# Substitutions in a nanobody against 5-hydroxyisourate hydrolase

The target is 5-hydroxyisourate hydrolase from Actinocorallia, or possibly one domain of it. Its site is mostly β-strand, edged by loops and a little helix, and mixes charged and nonpolar side chains.

Target sequence: MSITIKVVDTVQGRPARDIPARLDAYDGTTWGPVGEDVTDAAGRIAFDAPGDGPFRARLGVGQYFRSAFPEVQVIFDPAAGRSLHVHIAPHAYSAAVVAE

Starting nanobody: QVQLQESGGGLVQPGGSLRLSCAASGFTFLILYMGWFRQAPGKEREFVAASSLFSGLTNYADSVKGRFTISTDNAKNTVYLQMNSLNSGDTAVYYCAATRSGKYGVVSPEEYAYWGQGTQVTVSS

In silico complex, binder last:
């Protein structure tokens, strides 16, 4: 299935490009890698992921900001949505799963 | 001004070990993966190993699994290749490579935009 991650820099109000991210899939026992990439100019990455999840997104926010969060990890169920929207600032973040 | 500099190549006996290093400098952007490729005379450049500077995820060619270990110093954009149990089939020029993206895999030389000049490894038979 297609999984999309979008990252927004809330300090500057724009897409956060060059955020490294890894997507993992749970196989019932352990987390295996699906892929790794960096966000594009629109702040997006897309993965072709096997199975029905759950998935874990690992975002290297510390590569973008000198952040209280060197890495942000979000575990999510793709039944709730296949787009993960993450808004980042140096001391705060939010994550939402979006159906589209 | 972007540079990859390999070191640690040389002559070694069969069964011996070498450790290669590659330091990246002059980058003003994120490097996601660094890795090693090798080219023996008359052969195409082949994948050896790669490691993510973000997650530490590693990939190895089947021919080197269990004998070679890739590692990184995340603070210095430096990758190391520990090569143990060397045999004559490991004789080649070893190239360091770097890329900003692993989206299409990290085993293909076409995925890597940045390359070192290479270091010779020779395993005497």

Numbering is sequential along each chain and follows no antibody scheme. All structures and binding effects here are computed rather than measured, and may be mistaken. Each step modifies the template, meaning the best design so far, and is compared with it.

1. Following L32Y in CDR1, the complex shows greatly impaired predicted binding. Binder Leu32 lies against target Glu36 and Asp37, whereas the tyrosine variant has no reliable docked position. A rigid phenol ring may be too bulky for the space leucine occupies.

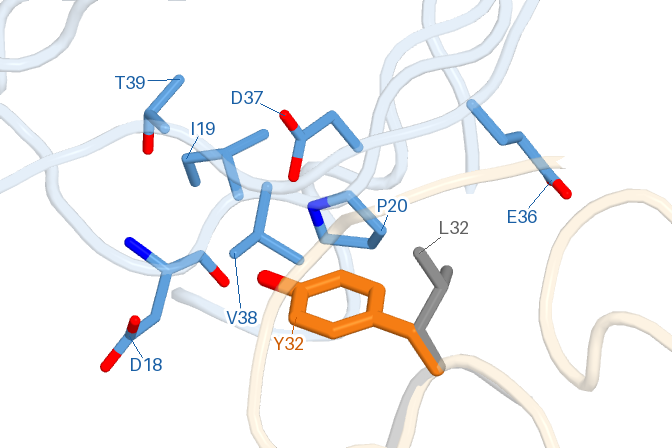
L32Y overlaid on the template's pose near target Glu36, Asp37 and Val38, with the old side chain gray, the new one orange and target residues blue. Dashes in these pictures mark polar contacts in a single prediction; the text counts only contacts that most of the models share.

2. The R100T variant, altered in CDR3, is predicted to be a much weaker binder than the template. Binder Arg100 forms a salt bridge with target Asp18, despite the like charge of target Arg17 nearby. Short, neutral threonine cannot replace that bridge, which may be why the model finds no dependable pose.

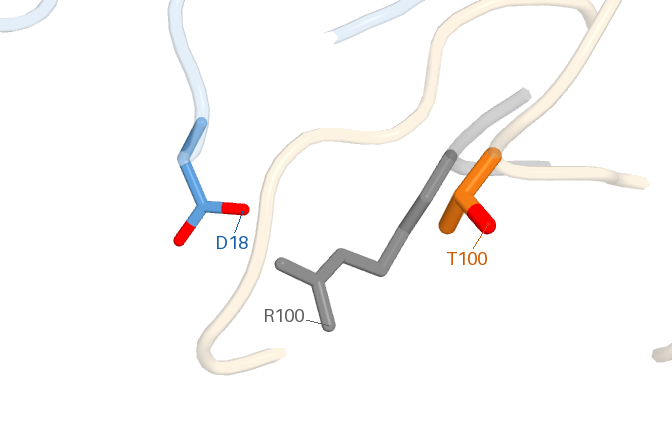
R100T beside target Asp18.

3. L30I and L57Q modify CDR1 and CDR2, and computed affinity rises. Binder Ile30 keeps leucine's contacts with target Pro20 and Gln63 and adds Asp18 and Val38. Binder Gln57 exchanges packing against target Pro33 for a hydrogen bond to Arg22, whose guanidinium suits an amide oxygen. Either could contribute, and both enter the template.

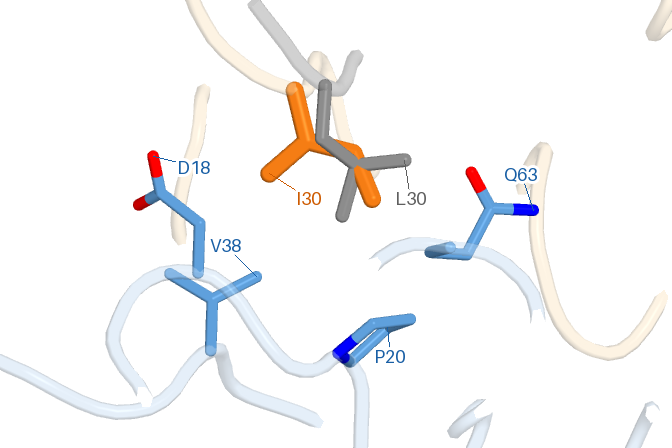
L30I among target Asp18, Pro20, Val38 and Gln63.

4. The variant with I30R, Y33N and K103Y, set against the template, is a far weaker binder in the model, with no credible pose. In the template, binder Ile30 covers target Pro20 and Val38, and binder Tyr33 hydrogen-bonds to target Glu36. Binder Lys103 rests on target Asp37 and makes a backbone hydrogen bond with Glu36. Charge on a nonpolar patch, a shorter reach or a lost positive charge could each be responsible.

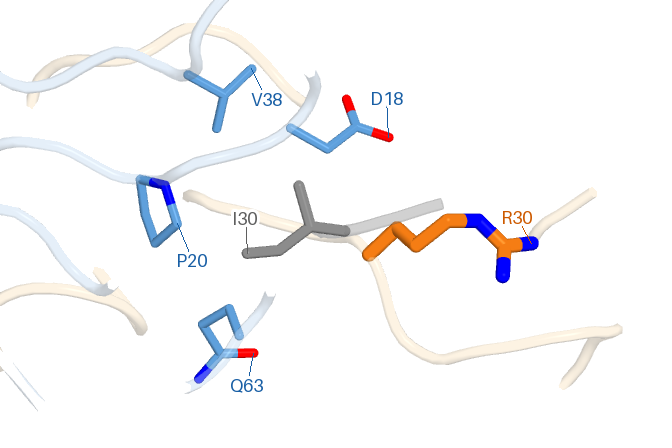
I30R overlaid on the template's pose near target Asp18, Pro20, Val38 and Gln63.

5. Following L32H, predicted binding is severely impaired. The packing of binder Leu32 on target Glu36 and Asp37 gives way to an uncertain pose. Histidine is smaller than tyrosine yet also fares badly, suggesting that a flat, polar ring is a poor replacement for a branched aliphatic chain here.

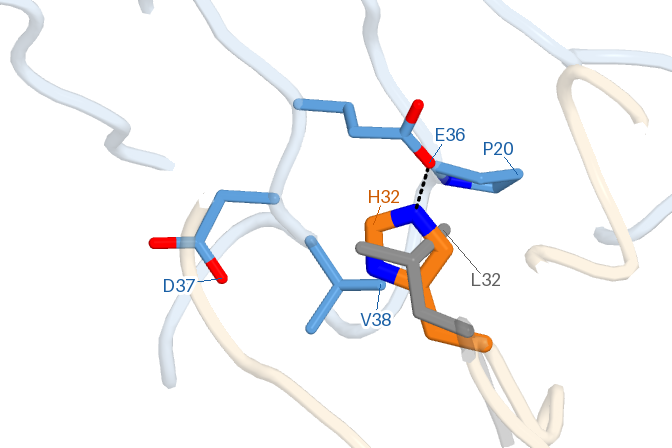
L32H near target Pro20, Glu36, Asp37 and Val38.

6. The variant combining F54W in CDR2 with G102P and Y104Q in CDR3 is predicted to bind more strongly. Binder Trp54 retains phenylalanine's contacts with target Pro20, Ala21, Arg58, Leu59 and Gly60, and its larger ring also reaches Arg22, Glu36, Gln63 and Glu71. Binder Pro102 rests on target Asp37, giving up glycine's backbone hydrogen bond with Glu36. Where binder Tyr104 had no lasting contact, glutamine hydrogen-bonds to the backbone of target Val34 and Asp48 and lies against Phe47.

   Elsewhere, binder Leu32 gains contact with target Val38, and binder Arg100 bonds to the backbone of target Thr39. Binder Ile30 leaves target Gln63, and binder Tyr33 and Lys103 lose their hydrogen bonds with target Glu36. All three substitutions are carried forward, though this step cannot divide the credit.

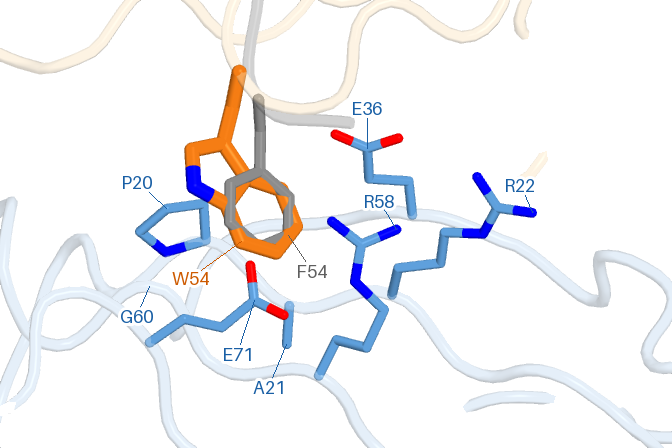
F54W among target Pro20, Ala21, Arg22, Glu36, Arg58, Gly60 and Glu71.

7. S52Y and Q104P modify CDR2 and CDR3, and modelled affinity falls steeply, leaving no trustworthy pose. Binder Ser52 hydrogen-bonds to target Glu36, and a tyrosine would hold its hydroxyl much farther out. Proline lacks the amide with which binder Gln104 can engage the target's backbone. Either change might be enough.

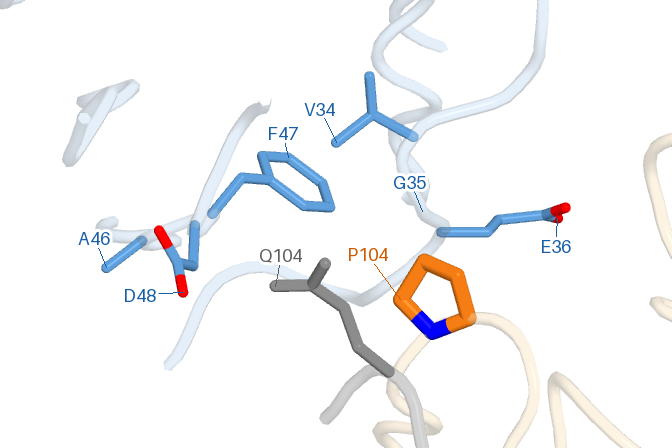
Q104P overlaid on the template's pose near target Val34, Phe47 and Asp48.

8. The W54D variant is expected to be a far weaker binder than the template, and cannot be docked reliably. Binder Trp54 spreads over target Pro20, Ala21 and the stretch from Arg58 to Gly60. Aspartate probably surrenders most of that surface while bringing negative charge near target Glu36, and the neighbouring target arginines do not appear to compensate.

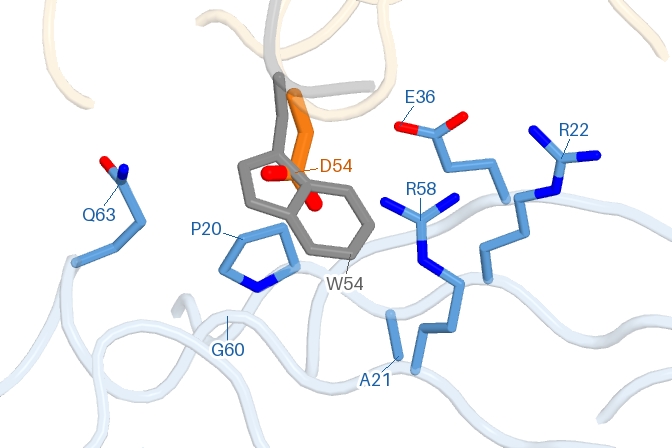
W54D overlaid on the template's pose near target Pro20, Arg22, Glu36 and Arg58.

9. Following E111Q in CDR3, the complex shows improved predicted binding. Neither glutamate nor glutamine at binder position 111 touches the target consistently, so contacts do not explain the gain. Removing a negative charge might ease long-range repulsion from the acidic site, or alter how the loop sits. Gln111 joins the template.

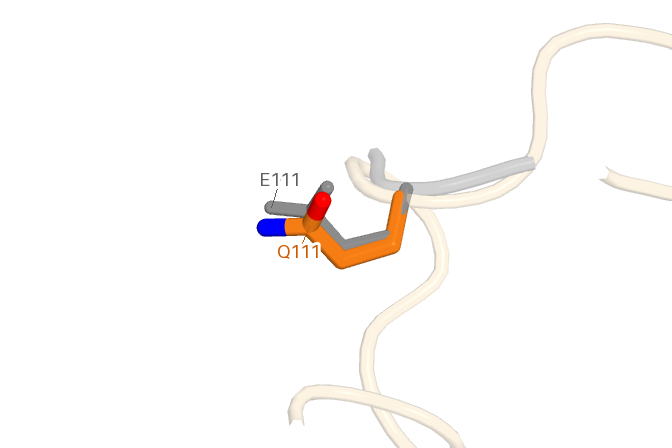
E111Q, with no target residue close enough to be drawn.

10. The variant with W54H and S55E is predicted to bind much more weakly, and its placement is unresolved. Histidine offers less ring surface than binder Trp54 to the patch around target Pro20. Binder Ser55 hydrogen-bonds to target Glu36, which a glutamate would be expected to repel. The two effects cannot be separated.

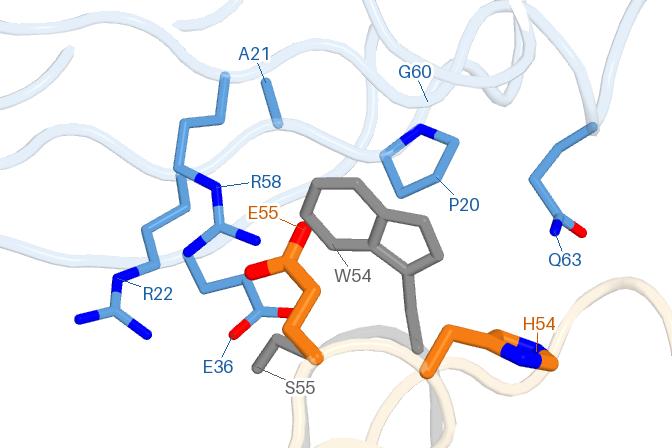
W54H and S55E overlaid on the template's pose near target Pro20, Arg22, Glu36 and Arg58.

11. I30L restores the starting residue, and computed affinity falls. Binder Ile30 touches target Asp18, Pro20 and Val38, but leucine keeps only Pro20. The two are isomers, so branching close to the backbone seems to fit this patch better. This supports a share for isoleucine in the gain at step 3.

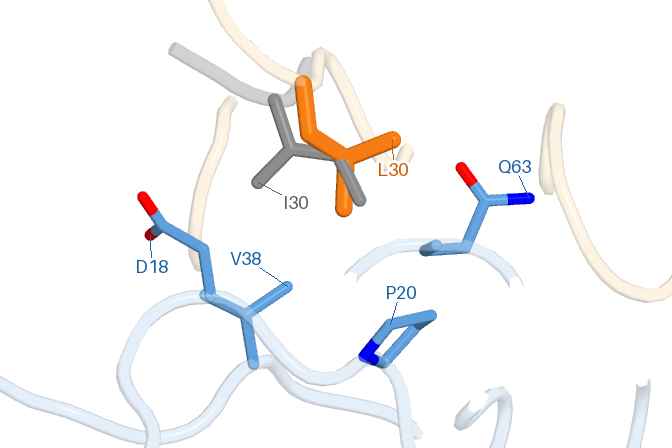
I30L among target Asp18, Pro20, Val38 and Gln63.

12. The K103P variant, set against the template, is a much weaker binder by prediction. Binder Lys103 now forms a salt bridge with target Asp37, which proline only grazes. Next door, binder Gln104 loses its hold on target Val34, Phe47 and Asp48, suggesting that proline also reshapes the loop. Binder Tyr33 regains its hydrogen bond to target Glu36, without making up the loss.

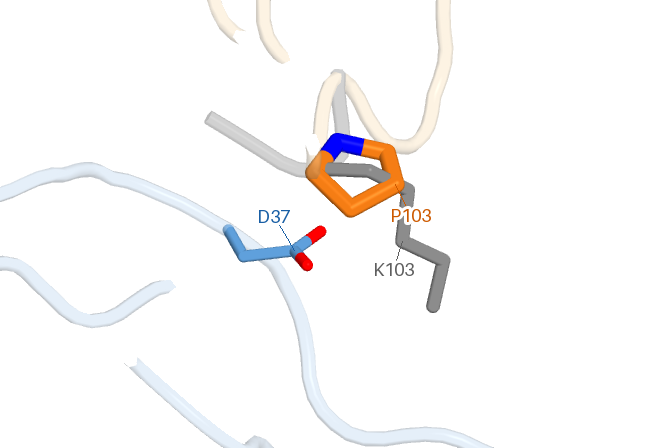
K103P beside target Asp37.

13. Following P102N, modelled binding is greatly impaired. Asparagine trades binder Pro102's packing on target Asp37 for a backbone hydrogen bond with Glu36. Binder Tyr33, Trp54 and Lys103 gain contacts with target Glu36, Glu71 and Asp37, respectively. However, binder Arg100 releases the backbone of target Thr39, and binder Gln104 leaves target Val34 and Phe47. Proline's rigidity may be what positions these CDR3 neighbours.

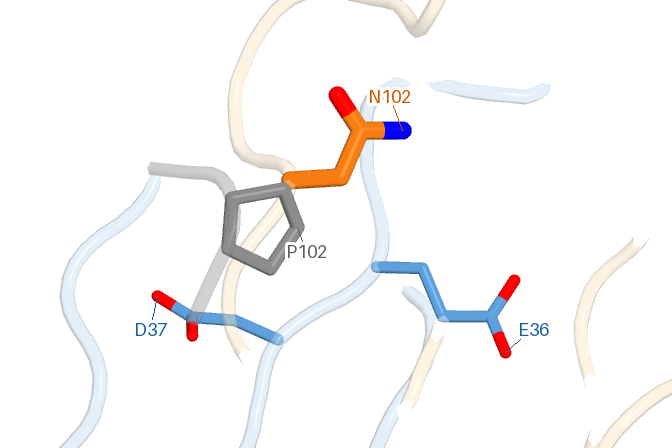
P102N beside target Glu36 and Asp37.

14. The variant with I30G and Q104M is predicted to be far weaker than the template, and has no convincing pose. Glycine removes the binder side chain that covers target Asp18, Pro20 and Val38. Methionine has roughly the length of binder Gln104 but lacks its amide for bonding to the target's backbone. Both losses plausibly matter.

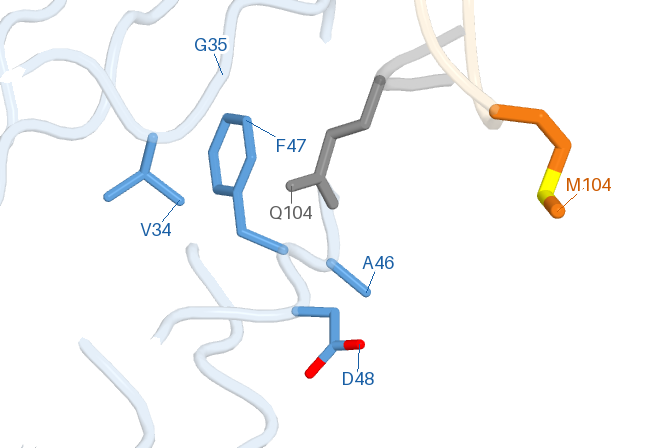
Q104M overlaid on the template's pose near target Val34, Phe47 and Asp48.

15. F29L, I30E and P102K modify CDR1 and CDR3, and expected affinity drops sharply, with no settled pose. Binder Phe29 only brushes target Asp18, though it may support its own loop. Glutamate in place of binder Ile30 would bring like charge toward that aspartate. Lysine could complement target Asp37 but gives up binder Pro102's rigidity. No single cause can be assigned.

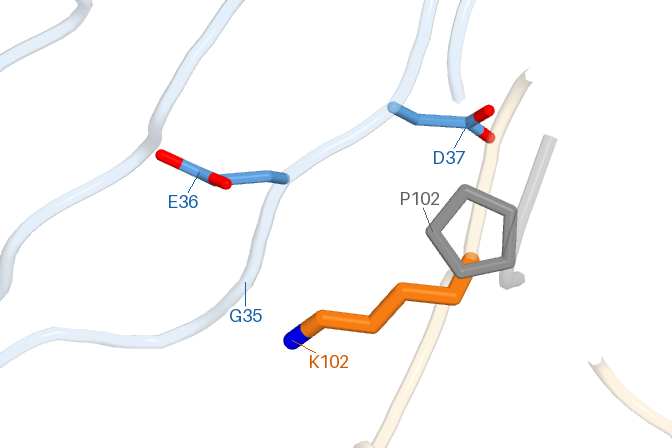
P102K near target Gly35, Glu36 and Asp37.

16. The Q104Y variant, a return to the starting residue, is a weaker binder than the template in the model. Tyrosine makes no persistent contact, forfeiting binder Gln104's bonds to the backbone of target Val34 and Asp48 and its packing on Phe47. The hydrogen bond from binder Tyr33 to target Glu36 reappears. This reversion isolates a benefit of glutamine, probably from its slender, flexible amide side chain.

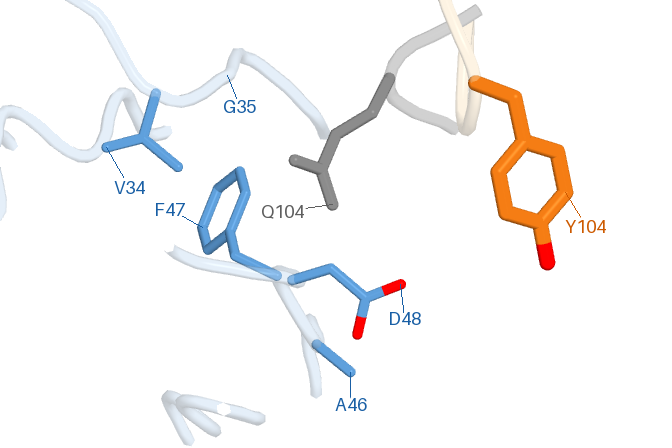
Q104Y near target Val34, Phe47 and Asp48.

17. Following L32F and Y33F, predicted binding is badly impaired and the pose becomes uncertain. Binder Leu32 fits against target Glu36, Asp37 and Val38, while binder Tyr33 lies on target Glu36. The lost hydroxyl at position 33 may matter, but the result also agrees with steps 1 and 5, where a ring at position 32 is enough to unsettle the complex.

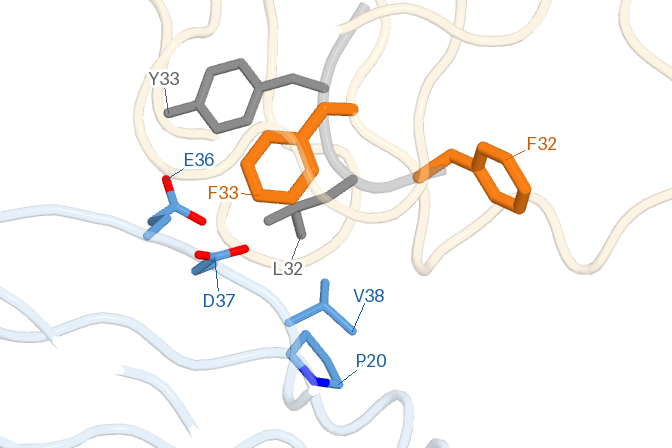
L32F and Y33F near target Pro20, Glu36, Asp37 and Val38.

18. The S55T variant is predicted to be a much weaker binder than the template. Threonine keeps binder Ser55's hydrogen bond to target Glu36 and adds packing there, and binder Tyr33 bonds to that glutamate again. Yet binder Trp54 loses contact with target Glu36 and Gln63, and binder Pro102 with target Asp37. The extra methyl group may crowd a tight junction and displace other contacts.

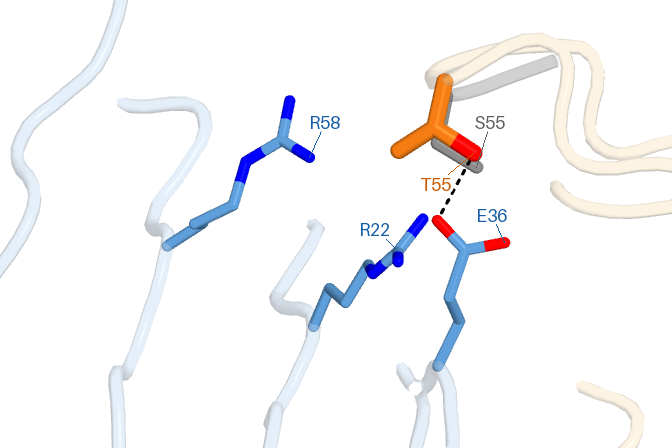
S55T near target Arg22, Glu36 and Arg58.

The best design overall is the template from step 9, carrying L30I, F54W, L57Q, G102P, Y104Q and E111Q. It is predicted to bind far better than the starting nanobody, and its interface is modelled with confidence.

Final nanobody: QVQLQESGGGLVQPGGSLRLSCAASGFTFIILYMGWFRQAPGKEREFVAASSLWSGQTNYADSVKGRFTISTDNAKNTVYLQMNSLNSGDTAVYYCAATRSPKQGVVSPEQYAYWGQGTQVTVSS

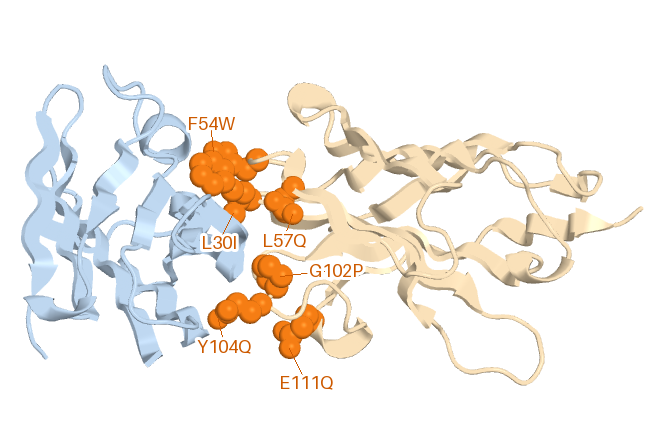
The whole final complex, with the target pale blue, the binder pale orange and the side chains that differ from the start as orange spheres.

In CDR1, the predictions favor aliphatic side chains: isoleucine at binder position 30 over target Asp18, Pro20 and Val38, and leucine at 32 against target Glu36 to Val38. In CDR2 they favor a large aromatic at 54, spanning the target from Pro20 to Gly60, flanked by small hydroxyls at 52 and 55 that bond to target Glu36. Binder Tyr33, on target Glu36, and binder Gln57, bonded to target Arg22, belong to the favored design, but neither is tested alone.

In CDR3, the predictions favor arginine at binder position 100 and lysine at 103, paired with target Asp18 and Asp37. Between them, binder Ser101 hydrogen-bonds to target Asp37 and proline at 102 appears to set the loop's shape. Glutamine at 104 engages exposed target backbone, and glutamine is preferred to glutamate at 111.

They disfavor rings at binder position 32, aspartate at 54, even one extra methyl group at 55, and proline at 103. Variants with charge at 30 or 55 also fare poorly, though only in combination with other substitutions. A new hydrogen bond to target Glu36 is not enough to justify a change when it costs the surrounding packing or CDR3's hold on the target's backbone.